The target is a phage repressor protein from Comamonadaceae.

Target sequence: MNTDFGKRLKEARKHAGLTQQQLARKVGIGQSTIAELERSGLGSSHVTAIAVACGVSPFWLADGKGSMLSEANTSPGPEMKGMYPLLSEVQAGRWTELCTGFQSSDAQDWRPSTKNLGPCGFMLRVRGRSMENPGGSPSFTEGMILHINPDIDPLPGHFVVVRRSATDETTFKRYLLIEGAPYLEAINPDWPKDEKYLKLMPGDAWCGVVVDASLGGLI

Starting binder: SYSDEEVDEAMEEAIRIFRRIRKEMQKISEDYEYKIAVLRAYMRILRELRENLEDDDDEDVKEVVRYIDFIMDYIRFRIAQLEEIIRRR

Computed backbone of the complex, before any changes:
């Protein structure tokens, strides 16, 4: 019967396309040690080296926590100045759990920003029309790319990305403080009146402050 | 010197600390003084962790120390931001 650790180790090794012997050589331990760990291991003093050799998160490998393809690696990121990952709404809503401050080459789509978005900076594509403001400024149309710094503490008037705890959905709105209570505003003047202002609830979470926006690629 | 398991545990602890700090900073709250207090508490924990490791020549231990230093710099940056917010109130 394979242990949970042994199952993750085998999965990591297969992800890397390595035989037990190849992995053992990369880590500097015996092939029989890898085989025993996959069969019945509960952990290893070499878990970080194994995770690096396999291109997976050491945190996931050791404990099964987080994702296998976490952006955690051995170096602090984001020293790739000016380039940030374009994330899905799901990824953006969980970015606190995914980002460790290390850069990863696993991201499929990286976009430039002239703004410093911090060590966990990211990009998000605008969906929907709630932040469209025809004839006004700013206006955020569907398909635009938001440049988001998750390490800025939001202030009233900032444009923000929030994960709503009740729905587990990520939303992009303007942050307002109305009589001491935090609200989200859809800036579209044609947005339905009863949906224009949403009170932020204690379980909601800041995902970041939008500090810039760019077109989603004309070519 | 430290065993491979001790190095791994220290790195995992540092990662958990960074995640917990970010979870606290994600909370929707204007109690900026409380957020600073949380950051200072984690700074003390990180200083102790760093002190146990900082004189070791092992490259794996040095990597943990570099990550701890990154988290400590992050804390300093966040405290400075929060203090500026408080000052401008």
């Amino acid at each position: 019967m394979n242990t949970d650790f042994g199952k993750r180790l085998k999965e990591a090794r297969k992800h890397a396309g390595l035989t037990q012997q190849q992995l053992a050589r990369k880590v500097g331990i015996g092939q029989s040690t890898i085989a025993e760990l996959e069969r019945s291991g509960l952990g290893s003093s070499h878990v970080t080296a194994i995770a690096v050799a396999c291109g997976v998160s050491p945190f996931w490998l050791a404990d099964g926590k987080g994702s296998m393809l976490s952006e955690a690696n051995t170096s602090p990121g984001p020293e790739m100045k000016g380039m940030y990952p374009l994330l899905s709404e799901v990824q953006a809503g969980r970015w606190t759990e995914l980002c460790t401050g290390f850069q990863s080459s696993d991201a499929q789509d990286w976009r430039p920003s002239t703004k410093n978005l911090g060590p966990c900076g990211f990009m998000l594509r605008v969906r929907g029309r709630s932040m469209e403001n025809p004839g006004g400024s700013p206006s955020f149309t569907e398909g635009m790319i938001l440049h988001i710094n998750p390490d800025i503490d939001p202030l009233p008037g900032h444009f923000v990305v929030v994960r709503r705890s009740a729905t587990d959905e990520t939303t992009f709105k303007r942050y307002l403080l109305i009589e001491g209570a935090p609200y989200l505003e859809a800036i579209n003047p044609d947005w339905p009146k009863d949906e224009k202002y949403l009170k932020l609830m204690p379980g909601d979470a800041w995902c970041g402050v939008v500090v810039d926006a760019s077109l989603g690629g004309l070519i | 010197s430290y065993s491979d398991e001790e190095v791994d545990e220290a790195m995992e602890e540092a990662i958990r600390i960074f995640r917990r700090i970010r979870k606290e900073m994600q909370k929707i709250s204007e109690d900026y003084e409380y957020k600073i207090a949380v950051l200072r508490a984690y700074m003390r924990i990180l200083r102790e962790l760093r002190e146990n490791l900082e004189d070791d020549d092992d490259e794996d231990v040095k990597e943990v120390v570099r990550y701890i230093d990154f988290i400590m710099d992050y804390i300093r940056f966040r405290i400075a931001q929060l203090e500026e917010i408080i000052r401008r109130r």

Nothing here has been tested in the lab: every structure and every effect on binding is a computed prediction.

## Variant 1: positions 78 and 81

R78->H/Q81->L, in the binder's third helix, is predicted to be strongly deleterious. In the starting design, our first reference, both residues hydrogen-bond to the backbone of target D151, and R78 forms a salt bridge with target D153. The variant cannot be placed reliably on the target. Leucine's side chain cannot hydrogen-bond and histidine is shorter than arginine, so either could be responsible.

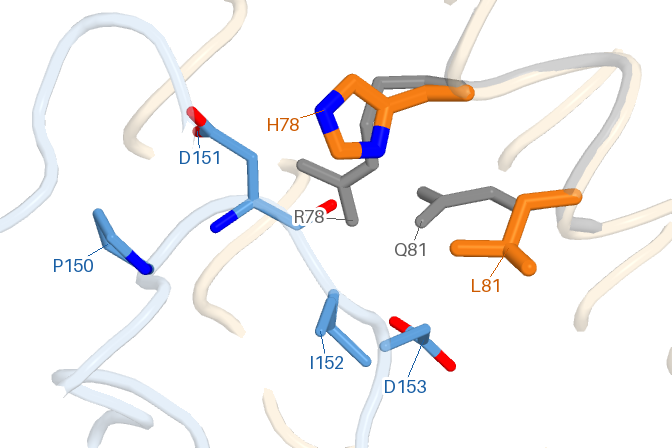
R78->H/Q81->L near target D151 and D153, overlaid on the reference pose, with old side chains gray, new ones orange and target residues blue. In every panel, a dashed line is a polar contact in that particular model; the text counts only contacts that most of the models share.

## Variant 2: positions 22, 66 and 78

R22->K/R66->Y/R78->Y is expected to hurt badly. Binder R22, in the first helix, had hydrogen-bonded to the backbone of target T96 and rested against T96 and C120, while R66 had no consistent partner. Again no trustworthy complex emerges. Lysine keeps the charge but lacks arginine's flat, hydrogen-bonding tip, and a ring at 78 may fit poorly beside the target's aspartates.

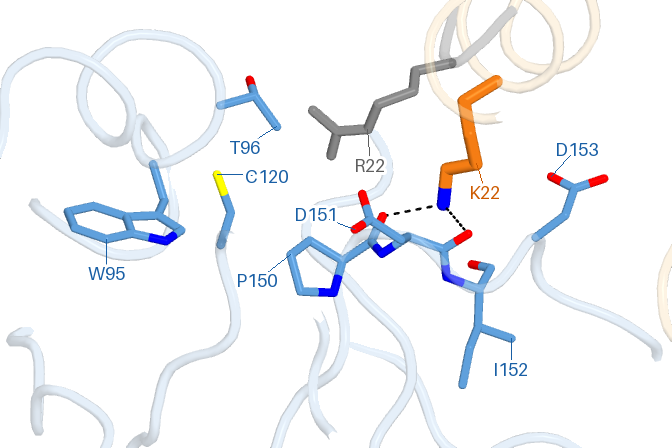
R22->K, with target W95, T96, C120 and D151.

## Variant 3: positions 20 and 30

R20->E/E30->L is predicted to bind much better and becomes the reference. Binder position 20 has no lasting target contact either way. Position 30, in the loop after the first helix, lies against target L177 before and after, and leucine is plausibly a better partner for that nonpolar side chain than charged glutamate. Binder Q81 also gains a hydrogen bond to the backbone of target D153. Neither substitution is tested alone, so they share the credit.

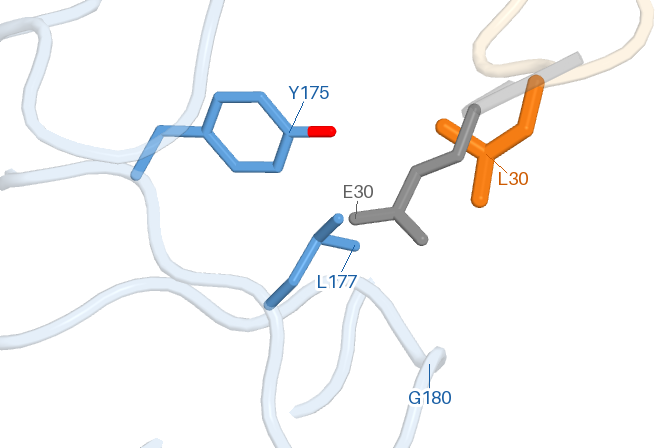
E30->L, with target Y175, L177 and G180.

## Variant 4: positions 22 and 81

R22->I/Q81->R is inferior by the score. Binder I22 still touches target T96, but loses arginine's hydrogen bond, its contact with C120 and the salt bridge it makes to D151 in this reference. Binder R81 only grazes the target backbone that glutamine bonded to, and the pose moves. Losing polar anchors on two helices probably explains the decline.

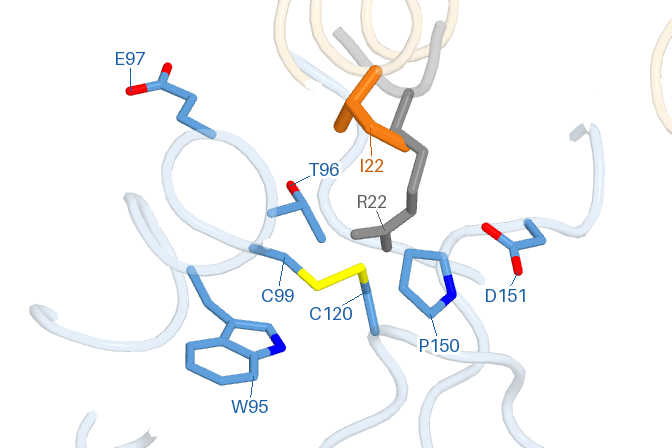
R22->I, with target T96, C120 and D151.

## Variant 5: positions 4, 18 and 22

D4->L/F18->D/R22->I is predicted to destabilize the complex severely. Binder D4 had no regular contact, but F18 lay against target T100, G101 and C120. Aspartate replaces that broad nonpolar ring with a small charged group just as R22's bonds are removed. Together these may undo the first helix's hold, and the model finds no convincing pose.

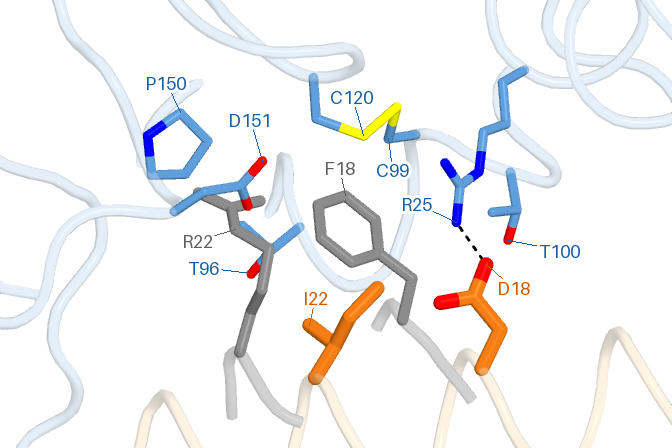
F18->D/R22->I, with target T96, T100 and C120.

## Variant 6: positions 27 and 28

K27->W/I28->Y is predicted to bind far worse. In the binder's loop, I28 had nestled among target P182, L200, D204, A205 and W206. Tyrosine loses D204 and A205, while W27 reaches target G203. The binder shifts, giving up L30's contact and Q81's hydrogen bonds, which suggests the loop cannot seat this much bulk.

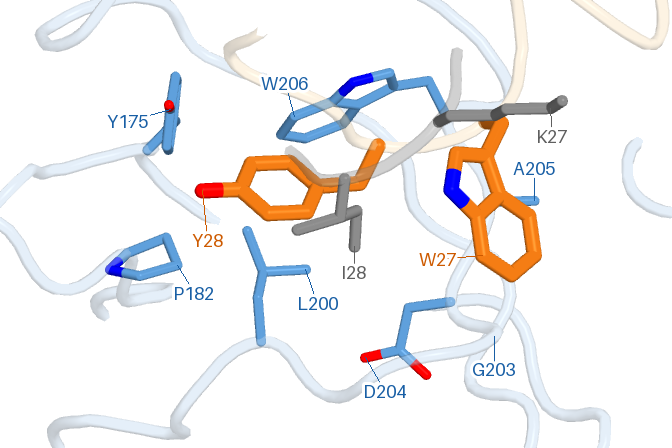
K27->W/I28->Y, with target L200, G203 and W206.

## Variant 7: positions 12 and 60

E12->D/D60->E is predicted to be neutral, so the reference stays. Binder position 12 remains without a steady partner. E60 loses the salt bridges that D60 made to target K10 and K14, and the pose shifts. Those bridges apparently contribute little.

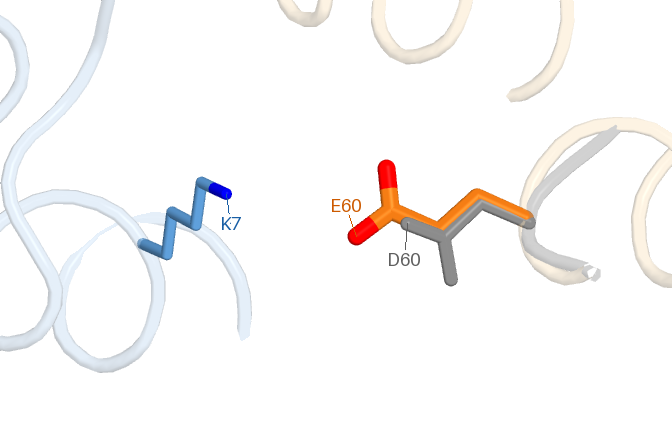
D60->E near target K7, with the reference binder overlaid on the new pose.

## Variant 8: positions 28, 70 and 74

I28->Y/F70->V/Y74->F is far inferior by the score. Besides enlarging the loop residue, it shrinks binder F70, which covered target G101 and P119, and removes the hydroxyl with which binder Y74 could bond to target D151. With three contact points altered and no dependable pose, the blame cannot be divided.

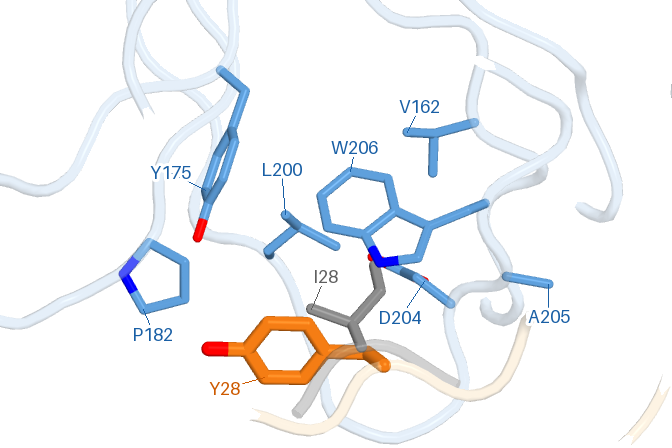
I28->Y, with target P182, L200 and W206.

## Variant 9: positions 4 and 8

D4->S/D8->E is expected to neither help nor hurt, and is not kept. Both positions lie early in the binder's first helix and engage no target residue consistently, before or after.

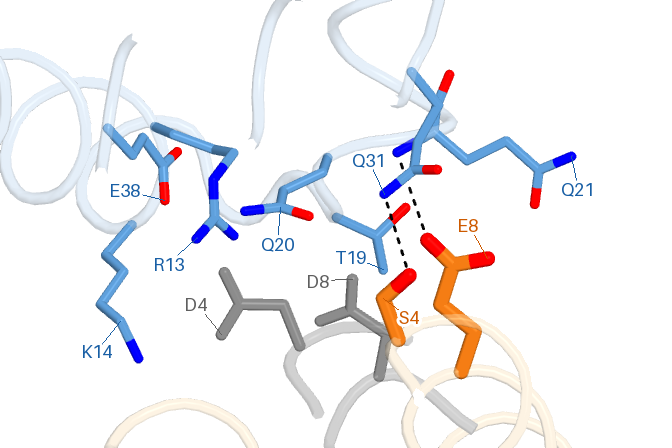
D4->S/D8->E, with target R13, K14 and Q20.

## Variant 10: positions 60, 67 and 74

D60->E/Y67->V/Y74->N is predicted to be highly deleterious. Binder Y67 had hydrogen-bonded to the backbone of target T100 and leaned on T100 and F102, whereas valine keeps only F102. Binder N74 still bonds to target D151 but no longer packs against it, and the pose changes. Since D60->E was tolerated earlier, losing one or both tyrosines is the likelier cause.

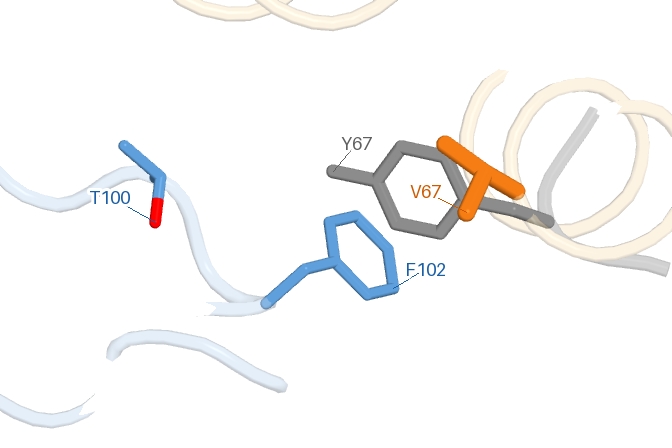
Y67->V, with target T100 and F102.

## Variant 11: positions 23, 26 and 82

K23->I/Q26->S/L82->K is predicted to stabilize the complex and becomes the reference. Binder I23 settles against target E97, which lysine had scarcely reached in the previous reference. Binder S26 gives up glutamine's side-chain bonds but keeps the backbone-to-backbone hydrogen bond with target W206. Binder K82 adds a salt bridge to target D153, supplying a complementary charge that leucine lacked.

As the pose adjusts, binder R22 trades its bridge to target D151 for a hydrogen bond to the C99 backbone, and binder F77 meets D151. Any of the three substitutions could contribute to the gain.

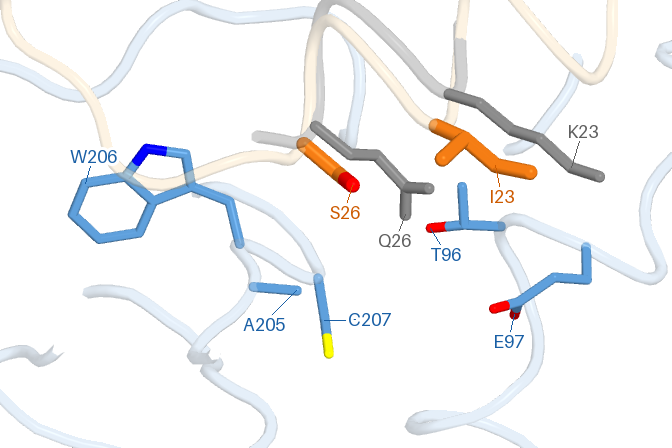
K23->I/Q26->S, with target T96, E97 and W206.

## Variant 12: positions 27, 28 and 78

K27->Y/I28->L/R78->G is expected to hurt. Binder Y27 only brushes target W206, and L28 loses target A205. G78 abandons all of arginine's contacts with target D151 and D153. Glycine also tends to weaken helices, which may add to the cost.

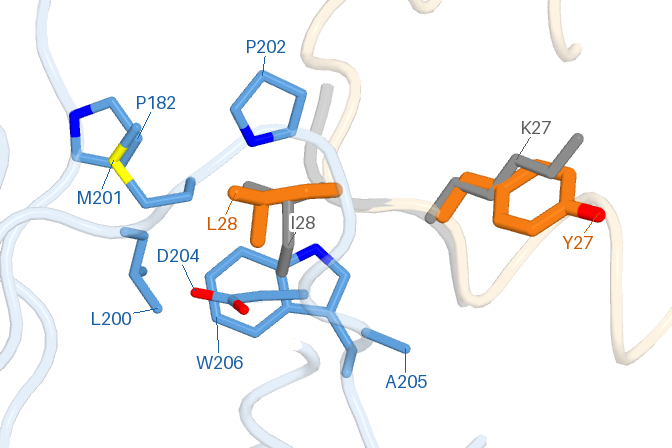
K27->Y/I28->L, with target L200, A205 and W206.

## Variant 13: positions 22, 30 and 32

R22->G/L30->M/Y32->R is predicted to bind much worse. Binder G22 loses the bonds to target T96 and C99, and M30 leaves target L177. R32, in the binder's second helix, gains a salt bridge to target D153 and a bond to the P154 backbone, but the binder repositions and its Y67 loses the bond to target T100. The new contacts seem unable to compensate, and the loss of R22 is a plausible main cause.

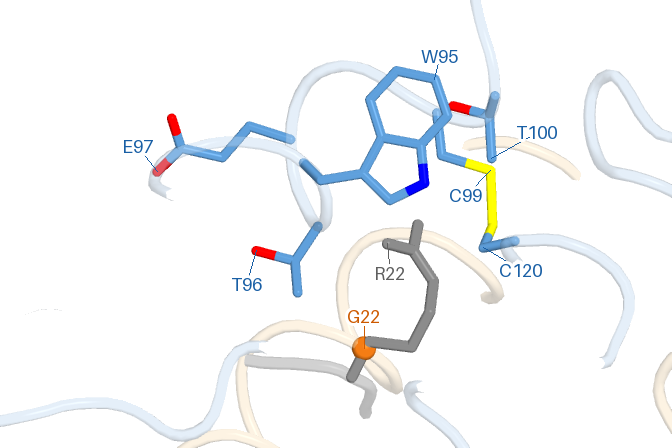
R22->G, with target T96, C99 and C120.

## Variant 14: positions 28 and 59

I28->V/E59->D scores level with the reference and is not adopted. Binder V28 retains all of isoleucine's partners and adds a backbone hydrogen bond with target D204, suggesting that a compact branched side chain suits this site. Binder position 59 has no steady contact, and L30 slips off target L177 with no net penalty.

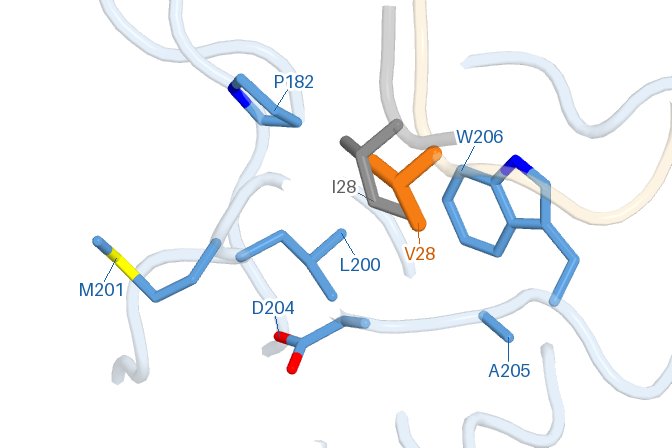
I28->V, with target L200, D204, A205 and W206.

## Variant 15: positions 28, 63 and 81

I28->F/E63->D/Q81->H is predicted to be deleterious. Binder F28 reaches target Y175 and P182 but loses D204 and A205, the same pair tyrosine lost. Binder H81 bonds to target D153 without keeping glutamine's two backbone bonds, while position 63 stays unengaged. Either the larger loop residue or the lost bonds could account for the result.

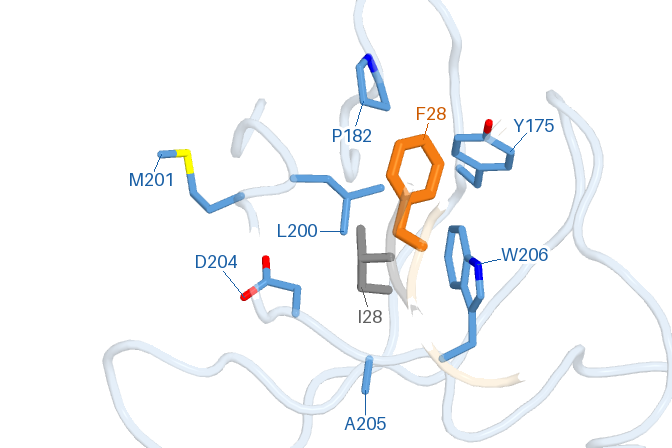
I28->F, with target Y175, P182, L200 and W206.

## Variant 16: positions 23 and 26

I23->R/S26->N is predicted to leave binding about unchanged, and the reference stands. Binder R23 loses the packing against target E97, while N26 bonds to target T96 and keeps the backbone link to W206. In the shifted pose, binder R19 gains bonds to the target backbone and R22 swaps target C99 for D151. The gains and losses appear to cancel.

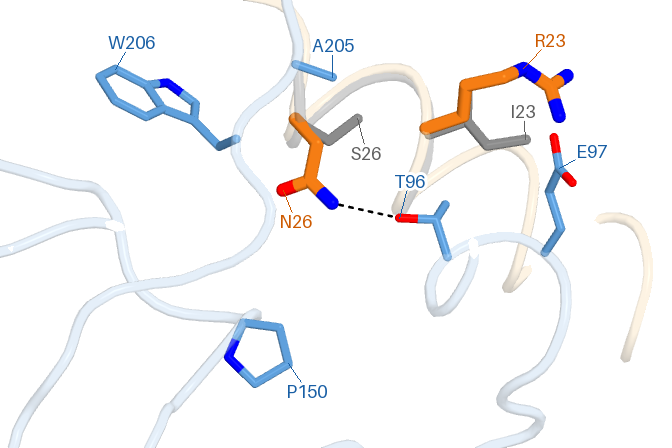
I23->R/S26->N, with target T96, E97 and W206.

## Variant 17: positions 11, 12 and 78

M11->R/E12->D/R78->Q is neutral by the score and is set aside. Binder positions 11 and 12 have no stable target contacts. Q78 keeps the hydrogen bond to the backbone of target D151 but loses the D153 salt bridge, and binder Y74 loses its bond to D151. The bridge may be dispensable because binder K82 also pairs with D153 in the reference.

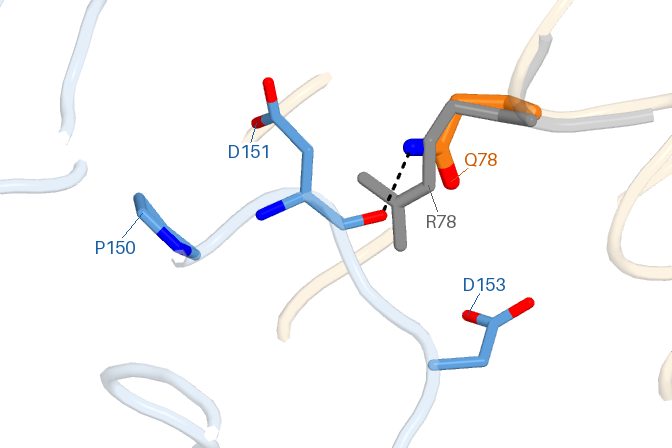
R78->Q, with target P150, D151 and D153.

## Variant 18: positions 8 and 78

D8->Q/R78->N is predicted to bind about as well as the reference, which is retained. Binder position 8 stays unengaged, and N78 hardly reaches target D151. The pose adjusts so that binder Q81 gains a bond to target D153 and F70 meets target G101, perhaps offsetting the loss.

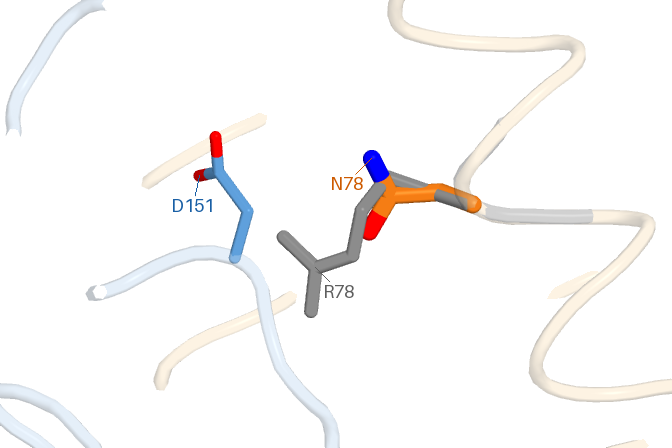
R78->N near target D151, with the reference binder overlaid on the new pose.

## What the target wants

The best design is variant 11, carrying R20->E/K23->I/Q26->S/E30->L/L82->K. It is predicted to bind far better than the start, with a confidently modelled interface.

Final binder: SYSDEEVDEAMEEAIRIFREIRIEMSKISLDYEYKIAVLRAYMRILRELRENLEDDDDEDVKEVVRYIDFIMDYIRFRIAQKEEIIRRR

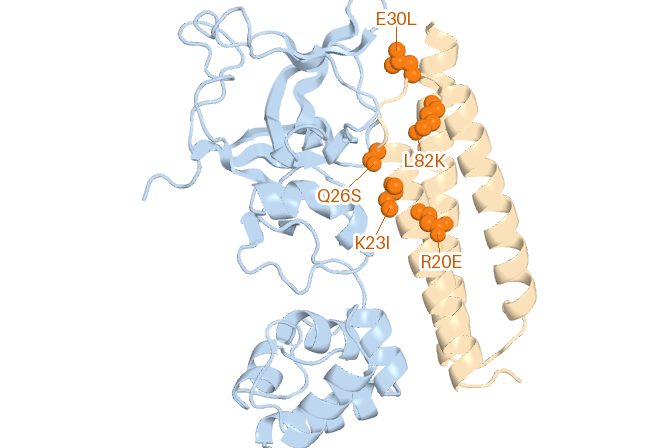
The final complex, with the target pale blue, the binder pale orange and side chains that differ from the start as orange spheres.

On the binder's first helix, the predictions favor F18 against target T100 and R22 bonding to the backbone of target T96 and C99. Every variant replacing R22 scores worse, though each carries other substitutions. Positions 23 and 26 are more forgiving, with the backbone link from 26 to target W206 persisting across different side chains.

In the binder's loop, they favor isoleucine or valine at 28, against target L200, D204, A205 and W206. Leucine at 30, beside target L177, belongs to the largest predicted gain, although that contact is not indispensable.

On the binder's third helix, they favor aromatic residues at 67, 70 and 74, and polar partners for target D151 and D153: glutamine at 81, lysine at 82 and arginine at 78, where glutamine or asparagine is also tolerated alongside K82.

The substitutions to avoid, judging from these combined variants, are aromatic rings at binder 28 or 78, glycine at 22 or 78, aspartate at 18, and smaller replacements for the third helix's aromatic residues.